Interviewer: What is the target, and where does the binder sit?

Designer: It is a VOC domain-containing protein from Allobranchiibius. A nanobody sits against several strands and neighboring loops, a surface mixing acidic and aromatic side chains. Every structure and binding outcome here is computed, with nothing measured.

Interviewer: The target sequence is MTQNTEPHAIQGAPSYIELGVEDADRARAFYGALFGWRMNGAAGPGQASTGGLNIGIHDHDPSSLLEVFFTVHDLDSAIAKVAELGGRIVGDIHAESAEFGRWVECDDDQGVRFGLRQPAG

The starting nanobody is QVQLQESGGGLVQAGGSLRLSCAASGNVSNIHEMGWYRQAPGKEREFVAGITDRGTLYADSVKGRFTISRDNAKNTVYLQMNSLKPEDTAVYYCAAQLRVLGRDYWGQGTQVTVSS

Modelled complex:
Amino acid sequence: MTQNTEPHAIQGAPSYIELGVEDADRARAFYGALFGWRMNGAAGPGQASTGGLNIGIHDHDPSSLLEVFFTVHDLDSAIAKVAELGGRIVGDIHAESAEFGRWVECDDDQGVRFGLRQPAG
Amino acid sequence: QVQLQESGGGLVQAGGSLRLSCAASGNVSNIHEMGWYRQAPGKEREFVAGITDRGTLYADSVKGRFTISRDNAKNTVYLQMNSLKPEDTAVYYCAAQLRVLGRDYWGQGTQVTVSS
């Protein structure tokens, strides 16, 4: 029996990070030099992979935030639990892609923004 | 599937003002950022202004003259362009940037022409 033990498939594990920056080319340079990230494309917004966890970089984004998306095995149950624990859903639940799955943004009970995703399959 | 419809372009004298509008429809809940880009003849498309629920950002060339705003009830963003200069002449495109794996969606563009 084969078990999936990849960190991004574990309930509650971070599995995607979105970085909103004013200048994606500067972010590419900074994180490329610091961490050796390899970005798709030549310039501007894009994605880096760090061994199973993708980093999405948005350009011209005044948020200046890192937003972490955590894996859950059952998004509907997780959403109900967020509300029970004093958090809230931000916006709508979004349809899956084959790669990302169903997802939603949340605020915890102190207003910290994070994402939940239920991978497809 | 997000559809963007621009309006408000036209011909204006230098020093004048125009207000562009961009109405978004379709699956608008995915939209993280809406904004404006422009492309002058023979030049690359350039960022003008962007807005998210956390703030606004402007290209240096338009700061103090252009203002982006949003009416969430109408899913519409506006670009108020004051003190227009001939170098502001371009096709102005509304754009929407989606969260996660999203692609940018673009309007068809609206021409702004600033005469001296």

Numbering is sequential along each chain, with no antibody scheme. What touches what?

Designer: The binder's CDR3 reaches target Tyr16, Glu18, Phe69 and Trp103. CDR1, CDR2 and framework residues meet the target stretch from His58 to Ser63. This design is our first reference, the best so far, on which each candidate builds.

Interviewer: What happens with H32L, E33Y, R54I and R99V?

Designer: Predicted binding is much weaker, and the model cannot place the binder reliably. Binder His32 loses its hydrogen-bonding ring beside target Asp61, and binder Arg99 can no longer form salt bridges with target Glu18, Glu67 and Glu105. Removing polar partners from an acidic surface may hurt, but these mutations cannot be separated.

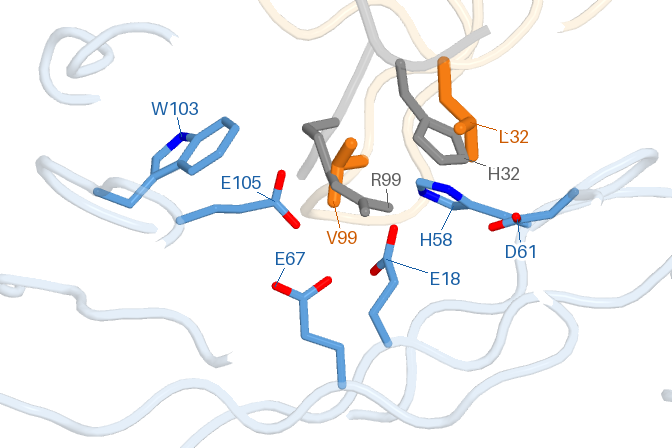
R99V and H32L near target Glu18, Asp61, Glu67 and Glu105, with old side chains gray, new ones orange and target residues blue. Only one of the repeated predictions is pictured each time, with dashes for its possible hydrogen bonds; some don't hold up in repeat predictions, and the text doesn't count them.

Interviewer: How about T52N in CDR2?

Designer: It is computed to be favorable and becomes the reference. Threonine rests against target Pro62. Asparagine keeps that contact and adds a hydrogen bond to target Asp61, probably because its amide reaches farther than the hydroxyl.

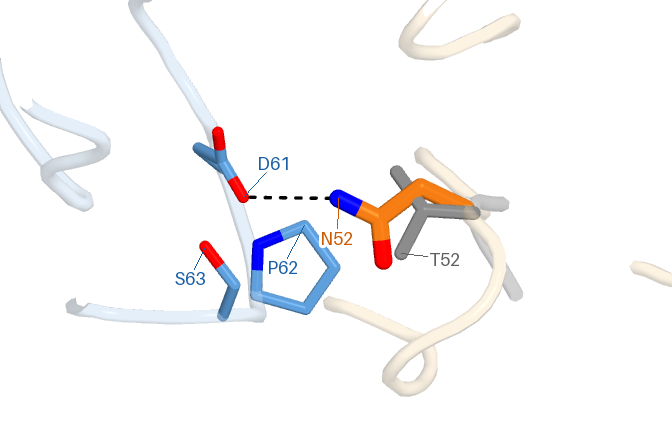
T52N with target Asp61, Pro62 and Ser63.

Interviewer: And E33V with V100I?

Designer: Computed binding goes up, so both carry forward. In CDR1, Glu33 sits uncomfortably near the like charge of target Asp61, whereas valine lies against Asp61 and Pro62. In CDR3, Ile100 keeps valine's contacts with target Tyr16, Phe69, Phe100 and Trp103, adding a backbone hydrogen bond to Tyr16. Less repulsion and fuller packing could both contribute.

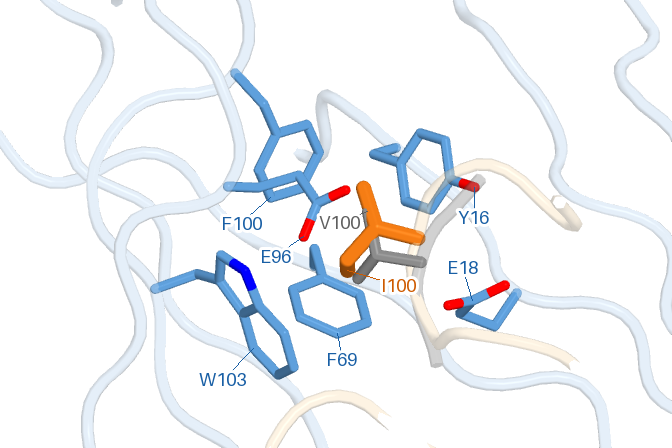
V100I with target Tyr16, Phe69, Phe100 and Trp103.

Interviewer: What does H32R do?

Designer: Predicted binding is essentially unchanged, and the reference stays. Arginine keeps histidine's contact with target His58 and forms salt bridges with Asp61 and Glu67. Binder Gln97, however, loses its hydrogen bond to His58, which may offset any gain.

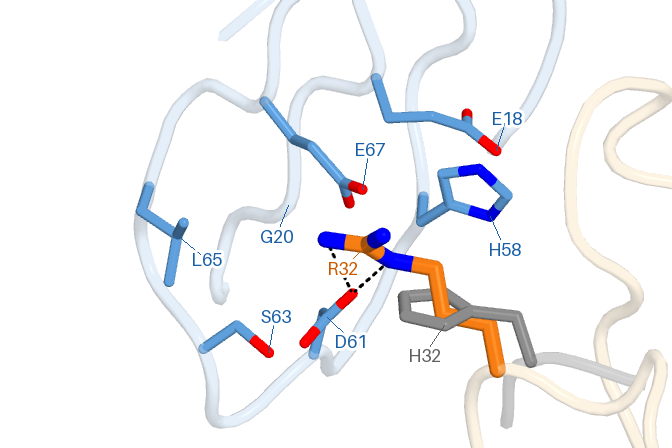
H32R with target His58, Asp61 and Glu67.

Interviewer: What about V33K and G102I?

Designer: The candidate performs about level with the reference in silico and is not kept. Lys33 trades valine's contacts for a salt bridge with target Asp59. Ile102 lies against target Pro45, Gly46, Gly56 and His58, where glycine makes little contact. Hydrogen bonds to target His94 and Ser63 disappear, so gains and losses may cancel.

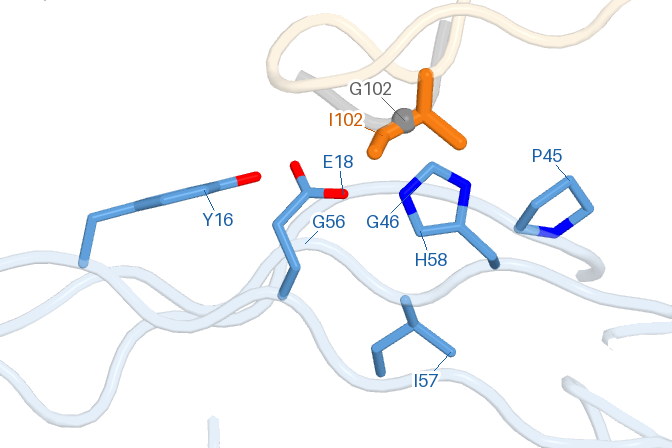
G102I with target Pro45, Gly46, Gly56 and His58.

Interviewer: How do L57Y and Q97E fare?

Designer: Together they are predicted to impair binding severely. In CDR2, Tyr57 keeps leucine's contact with target His60 but swaps Glu22 for Pro62. In CDR3, Glu97 lacks glutamine's hydrogen bond to target His58 and brings negative charge near Asp59. Binder Asn52 also loses touch with target Pro62 and Ser63. Either mutation could be responsible.

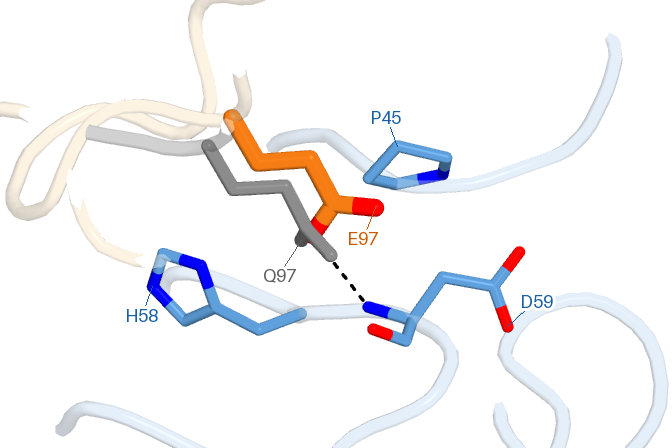
Q97E with target Pro45, His58 and Asp59.

Interviewer: And L101F with G102A, both in CDR3?

Designer: This pair outperforms the reference in silico and replaces it. Leucine and glycine only graze the target. Phe101 meets target Tyr16, Gln47, Glu99 and Phe100, and its backbone hydrogen-bonds to Tyr16. Ala102 settles against target Pro45, Gly46 and His58. The added packing plausibly outweighs hydrogen bonds lost at binder Gln97 and Ile100.

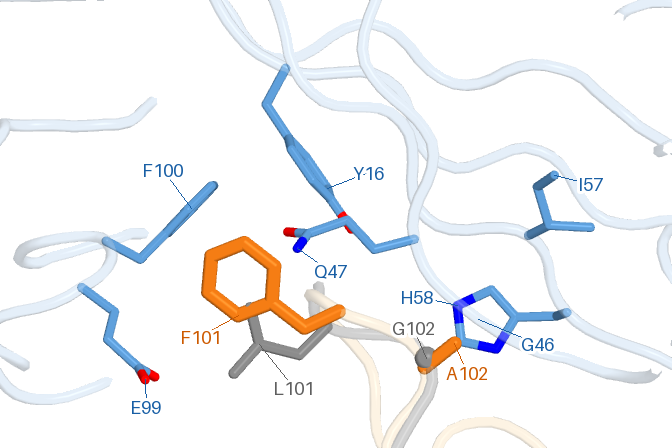
L101F and G102A with target Tyr16, Gly46, Gln47 and His58.

Interviewer: What comes of L98F and I100T?

Designer: Computed binding goes down sharply. Binder position 98 goes from slight contact to a backbone hydrogen bond with target His58. Thr100 keeps only target Phe100, giving up isoleucine's contacts with Tyr16, Phe69 and Trp103 and its backbone bond to Glu18. A smaller, polar side chain probably suits this aromatic cluster poorly.

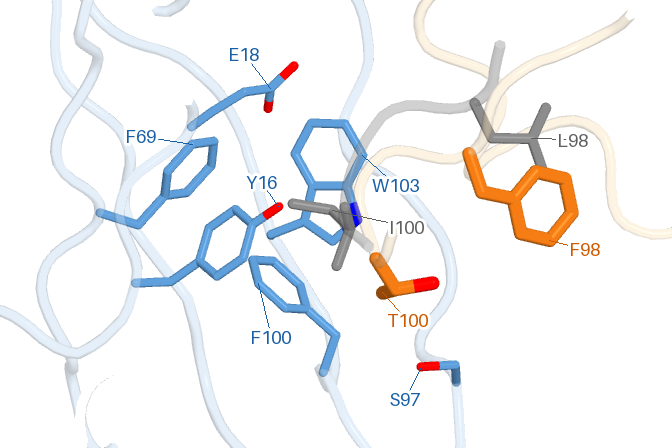
I100T and L98F with target Tyr16, Glu18, Phe69, Phe100 and Trp103.

Interviewer: And L98F paired with R99G?

Designer: That is computed to be strongly unfavorable. Like leucine, Phe98 hardly reaches target His58. Gly99 makes a backbone hydrogen bond there, but loses arginine's contact with target Trp103 and salt bridge with Glu105. The missing side chain is a likely cost, though Phe98, shared with the previous candidate, remains suspect.

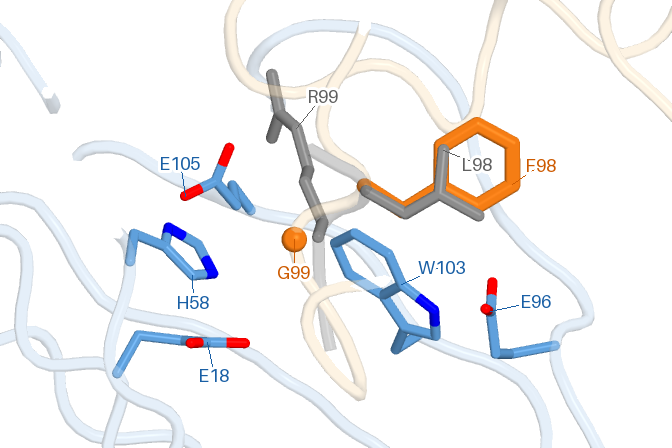
R99G and L98F with target His58, Trp103 and Glu105.

Interviewer: What about I100Y and A102S?

Designer: Predicted binding is weaker. Tyr100 hydrogen-bonds to target Asn54 and, through its backbone, Tyr16, but leaves Phe69, Trp103 and Glu18. Ser102 bonds to the backbone of target Gly46 while losing alanine's contacts with Pro45 and His58. The new hydrogen bonds apparently do not repay the lost packing.

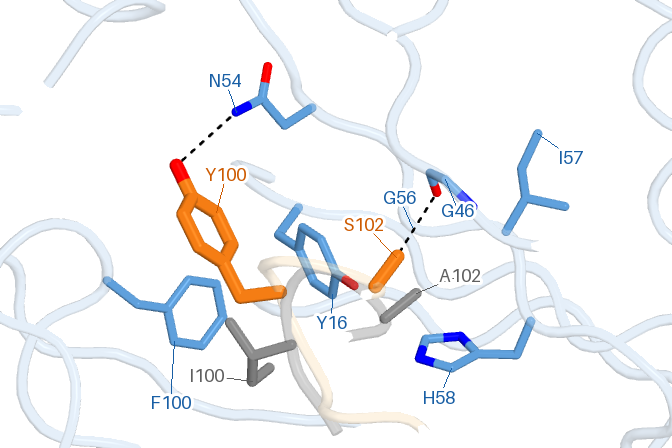
I100Y and A102S with target Tyr16, Gly46, Asn54 and His58.

Interviewer: How about N52S, L98V, I100F and F101K?

Designer: The candidate underperforms in silico by a wide margin. Ser52 lacks asparagine's hydrogen bonds to target Asp61 and Ser63, and Val98 stays peripheral. The binder's Phe100 misses target Phe69 and Trp103. Lys101 forms a salt bridge with target Glu99 but abandons Tyr16 and Gln47. No single loss can take the blame.

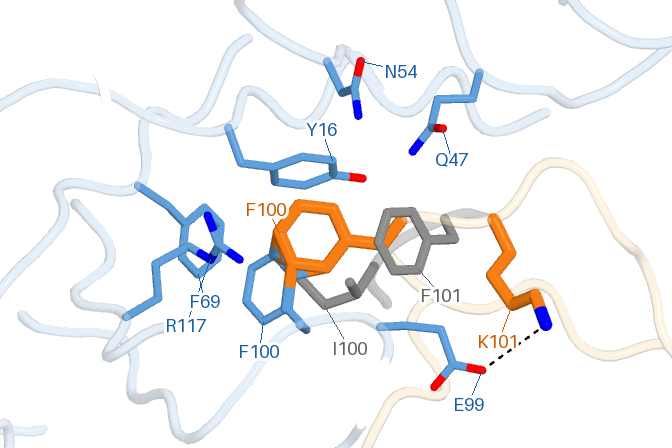
I100F and F101K with target Tyr16, Gln47, Phe69 and Glu99.

Interviewer: What do Q97E, R99M, R103K and D104R do to CDR3?

Designer: They are predicted to improve binding, giving a new reference. Met99 gives up arginine's salt bridge with target Glu105 and lies against Glu18, Phe69, Trp103 and Glu105, a mixed surface that may suit a long, flexible, nonpolar chain. Glu97 gains a hydrogen bond to target His58, which it lacks in the L57Y candidate, so its effect may depend on context. Lys103 drops arginine's salt bridge with target Glu99, while Arg104 reaches target Pro45 better than aspartate does. The credit belongs to the set.

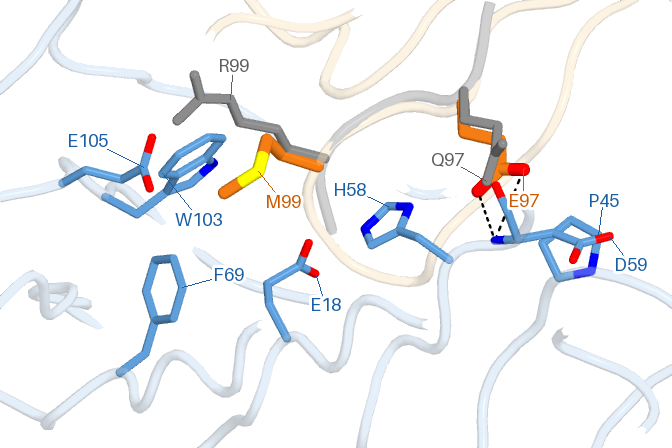
R99M and Q97E with target Glu18, His58, Phe69, Trp103 and Glu105.

Interviewer: And N30R with F101M?

Designer: Computed binding holds roughly steady, and neither is adopted. In CDR1, Arg30 exchanges asparagine's hydrogen bond to target His94 for contact with Trp103. Met101 only brushes target Tyr16 and Gln47, where phenylalanine sits closely. Either the ring is dispensable or Arg30 compensates.

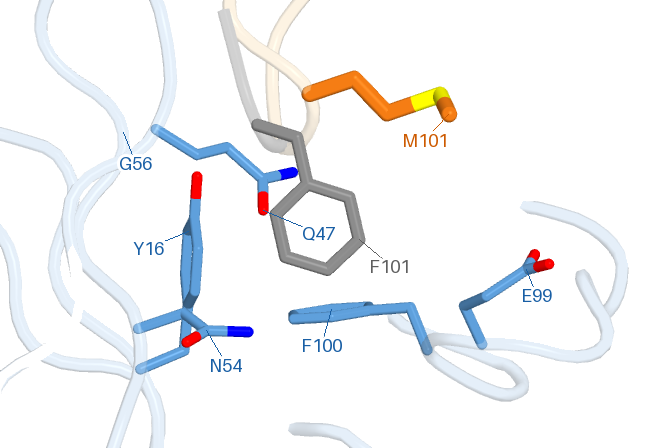
F101M with target Tyr16 and Gln47.

Interviewer: What happens when H32R accompanies I100F?

Designer: Predicted binding is weaker. Arg32 again forms salt bridges with target Asp61 and Glu67. The binder's Phe100 keeps isoleucine's aromatic partners, but neighboring Phe101 loses target Tyr16 and Met99 loses target Glu105. Since H32R alone is neutral on an earlier reference, suspicion falls on the bulkier ring disturbing its neighbors.

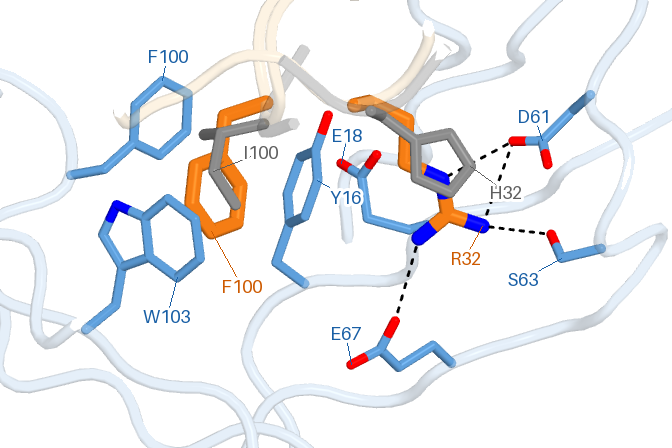
I100F and H32R with target Tyr16, Asp61, Glu67 and Trp103.

Interviewer: What about H32Y and M99N?

Designer: Computed binding goes down steeply. Tyr32 reproduces histidine's contacts with target His58 and Asp61. Asn99 retains only target Trp103, losing Glu18, Phe69 and Glu105, and binder Phe101 lets go of target Tyr16. The shorter, polar side chain at 99 is the likelier cause.

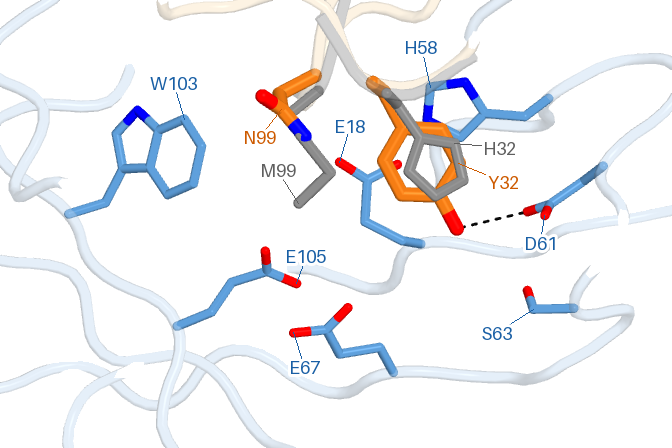
M99N and H32Y with target Glu18, His58, Asp61, Trp103 and Glu105.

Interviewer: And G55W with F101L?

Designer: The pair is computed to be unfavorable. In CDR2, Trp55 covers target Asp61 and Pro62, which glycine scarcely approaches, but binder Asn52 loses its contacts with that loop, perhaps crowded out. Leu101 also gives up phenylalanine's close contact with target Tyr16 and Gln47.

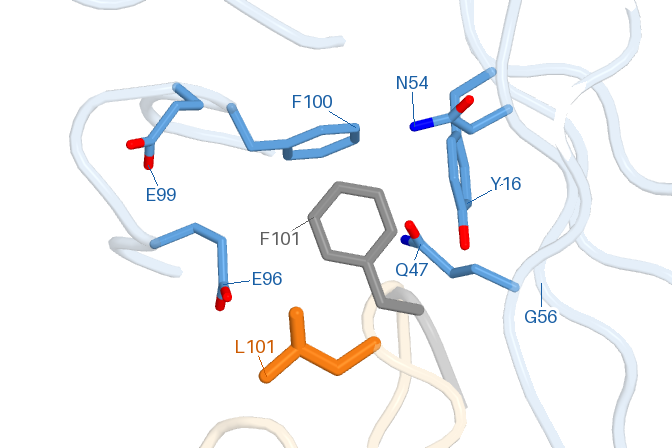
F101L with target Tyr16 and Gln47.

Interviewer: How does M99R with F101L compare?

Designer: It underperforms the reference in silico. Arg99 forms salt bridges with target Glu67 and Glu105 but lacks methionine's contacts with Glu18 and Phe69. Leu101 again makes little contact with target Tyr16. Charge pairing does not appear to make up for the reduced packing, though either mutation could account for the drop.

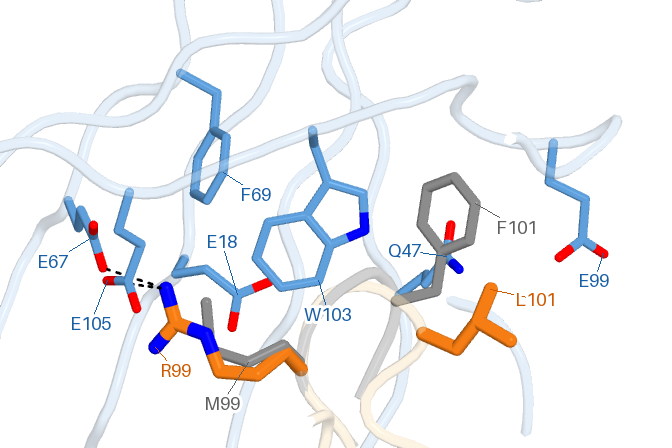
M99R and F101L with target Gln47, Glu67, Phe69 and Glu105.

Interviewer: What about S29Q, L57V, F101V and A102M?

Designer: They are predicted to impair binding. Gln29 reaches target His94 better than serine, and Met102 extends alanine's contacts to target Gln47 and Ile57. However, Val57 loses target Asp61, and Val101 loses Tyr16 and Gln47. Shrinking those side chains may cost more than the others add.

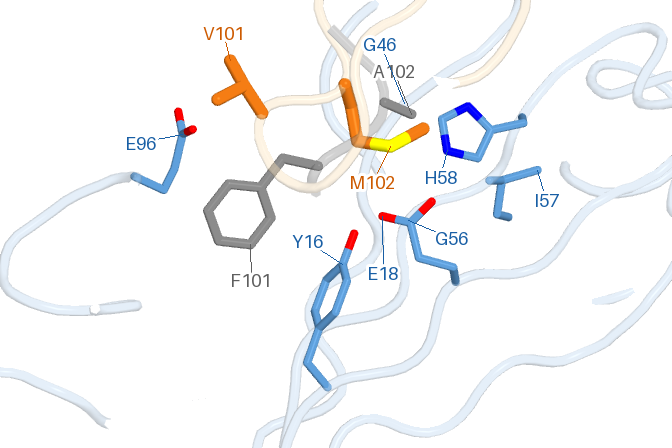
A102M and F101V with target Tyr16, Gly46, Gly56, Ile57 and His58.

Interviewer: Which design comes out best overall?

Designer: The one combining E33V, T52N, Q97E, R99M, V100I, L101F, G102A, R103K and D104R. Its predicted binding is much stronger than the start's, and its interface is modelled with confidence.

Its sequence is QVQLQESGGGLVQAGGSLRLSCAASGNVSNIHVMGWYRQAPGKEREFVAGINDRGTLYADSVKGRFTISRDNAKNTVYLQMNSLKPEDTAVYYCAAELMIFAKRYWGQGTQVTVSS

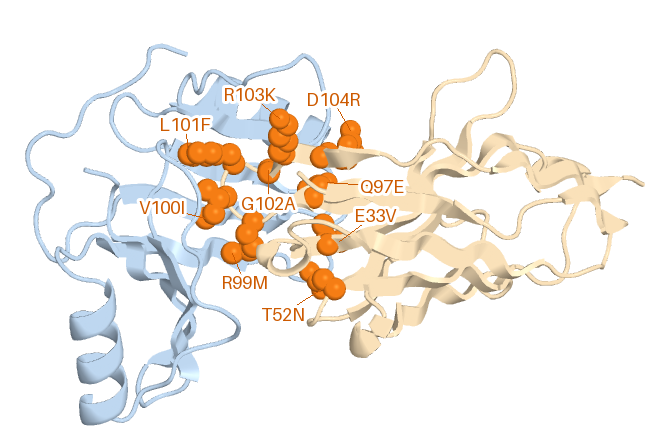
The whole final complex, with the target pale blue, the binder pale orange and side chains that differ from the start as orange spheres.

Interviewer: So what does this target want from a binder?

Designer: The predictions favor close nonpolar packing from CDR3. Binder position 99 suits a long side chain, with methionine spanning target Glu18, Phe69, Trp103 and Glu105. Position 100 suits isoleucine among the target's aromatic rings. Phenylalanine at 101 meets target Tyr16 and Gln47, although methionine is tolerated alongside N30R, and alanine at 102 fits against target Gly46 and His58. Most of these preferences come from combined mutations.

Along the target's His58 to Ser63 stretch, they favor hydrogen-bonding side chains at binder positions 32, 52 and 97, with Asn52 the best-isolated gain. Val33 and Leu57 supply nonpolar neighbors, and framework Tyr37 and Phe47 rest against target His60.

They argue against short side chains at binder position 99, threonine or aromatic rings at 100, an acid at 33, and bulk that might displace Asn52. Although the site is acidic, extra salt bridges alone give no predicted gain.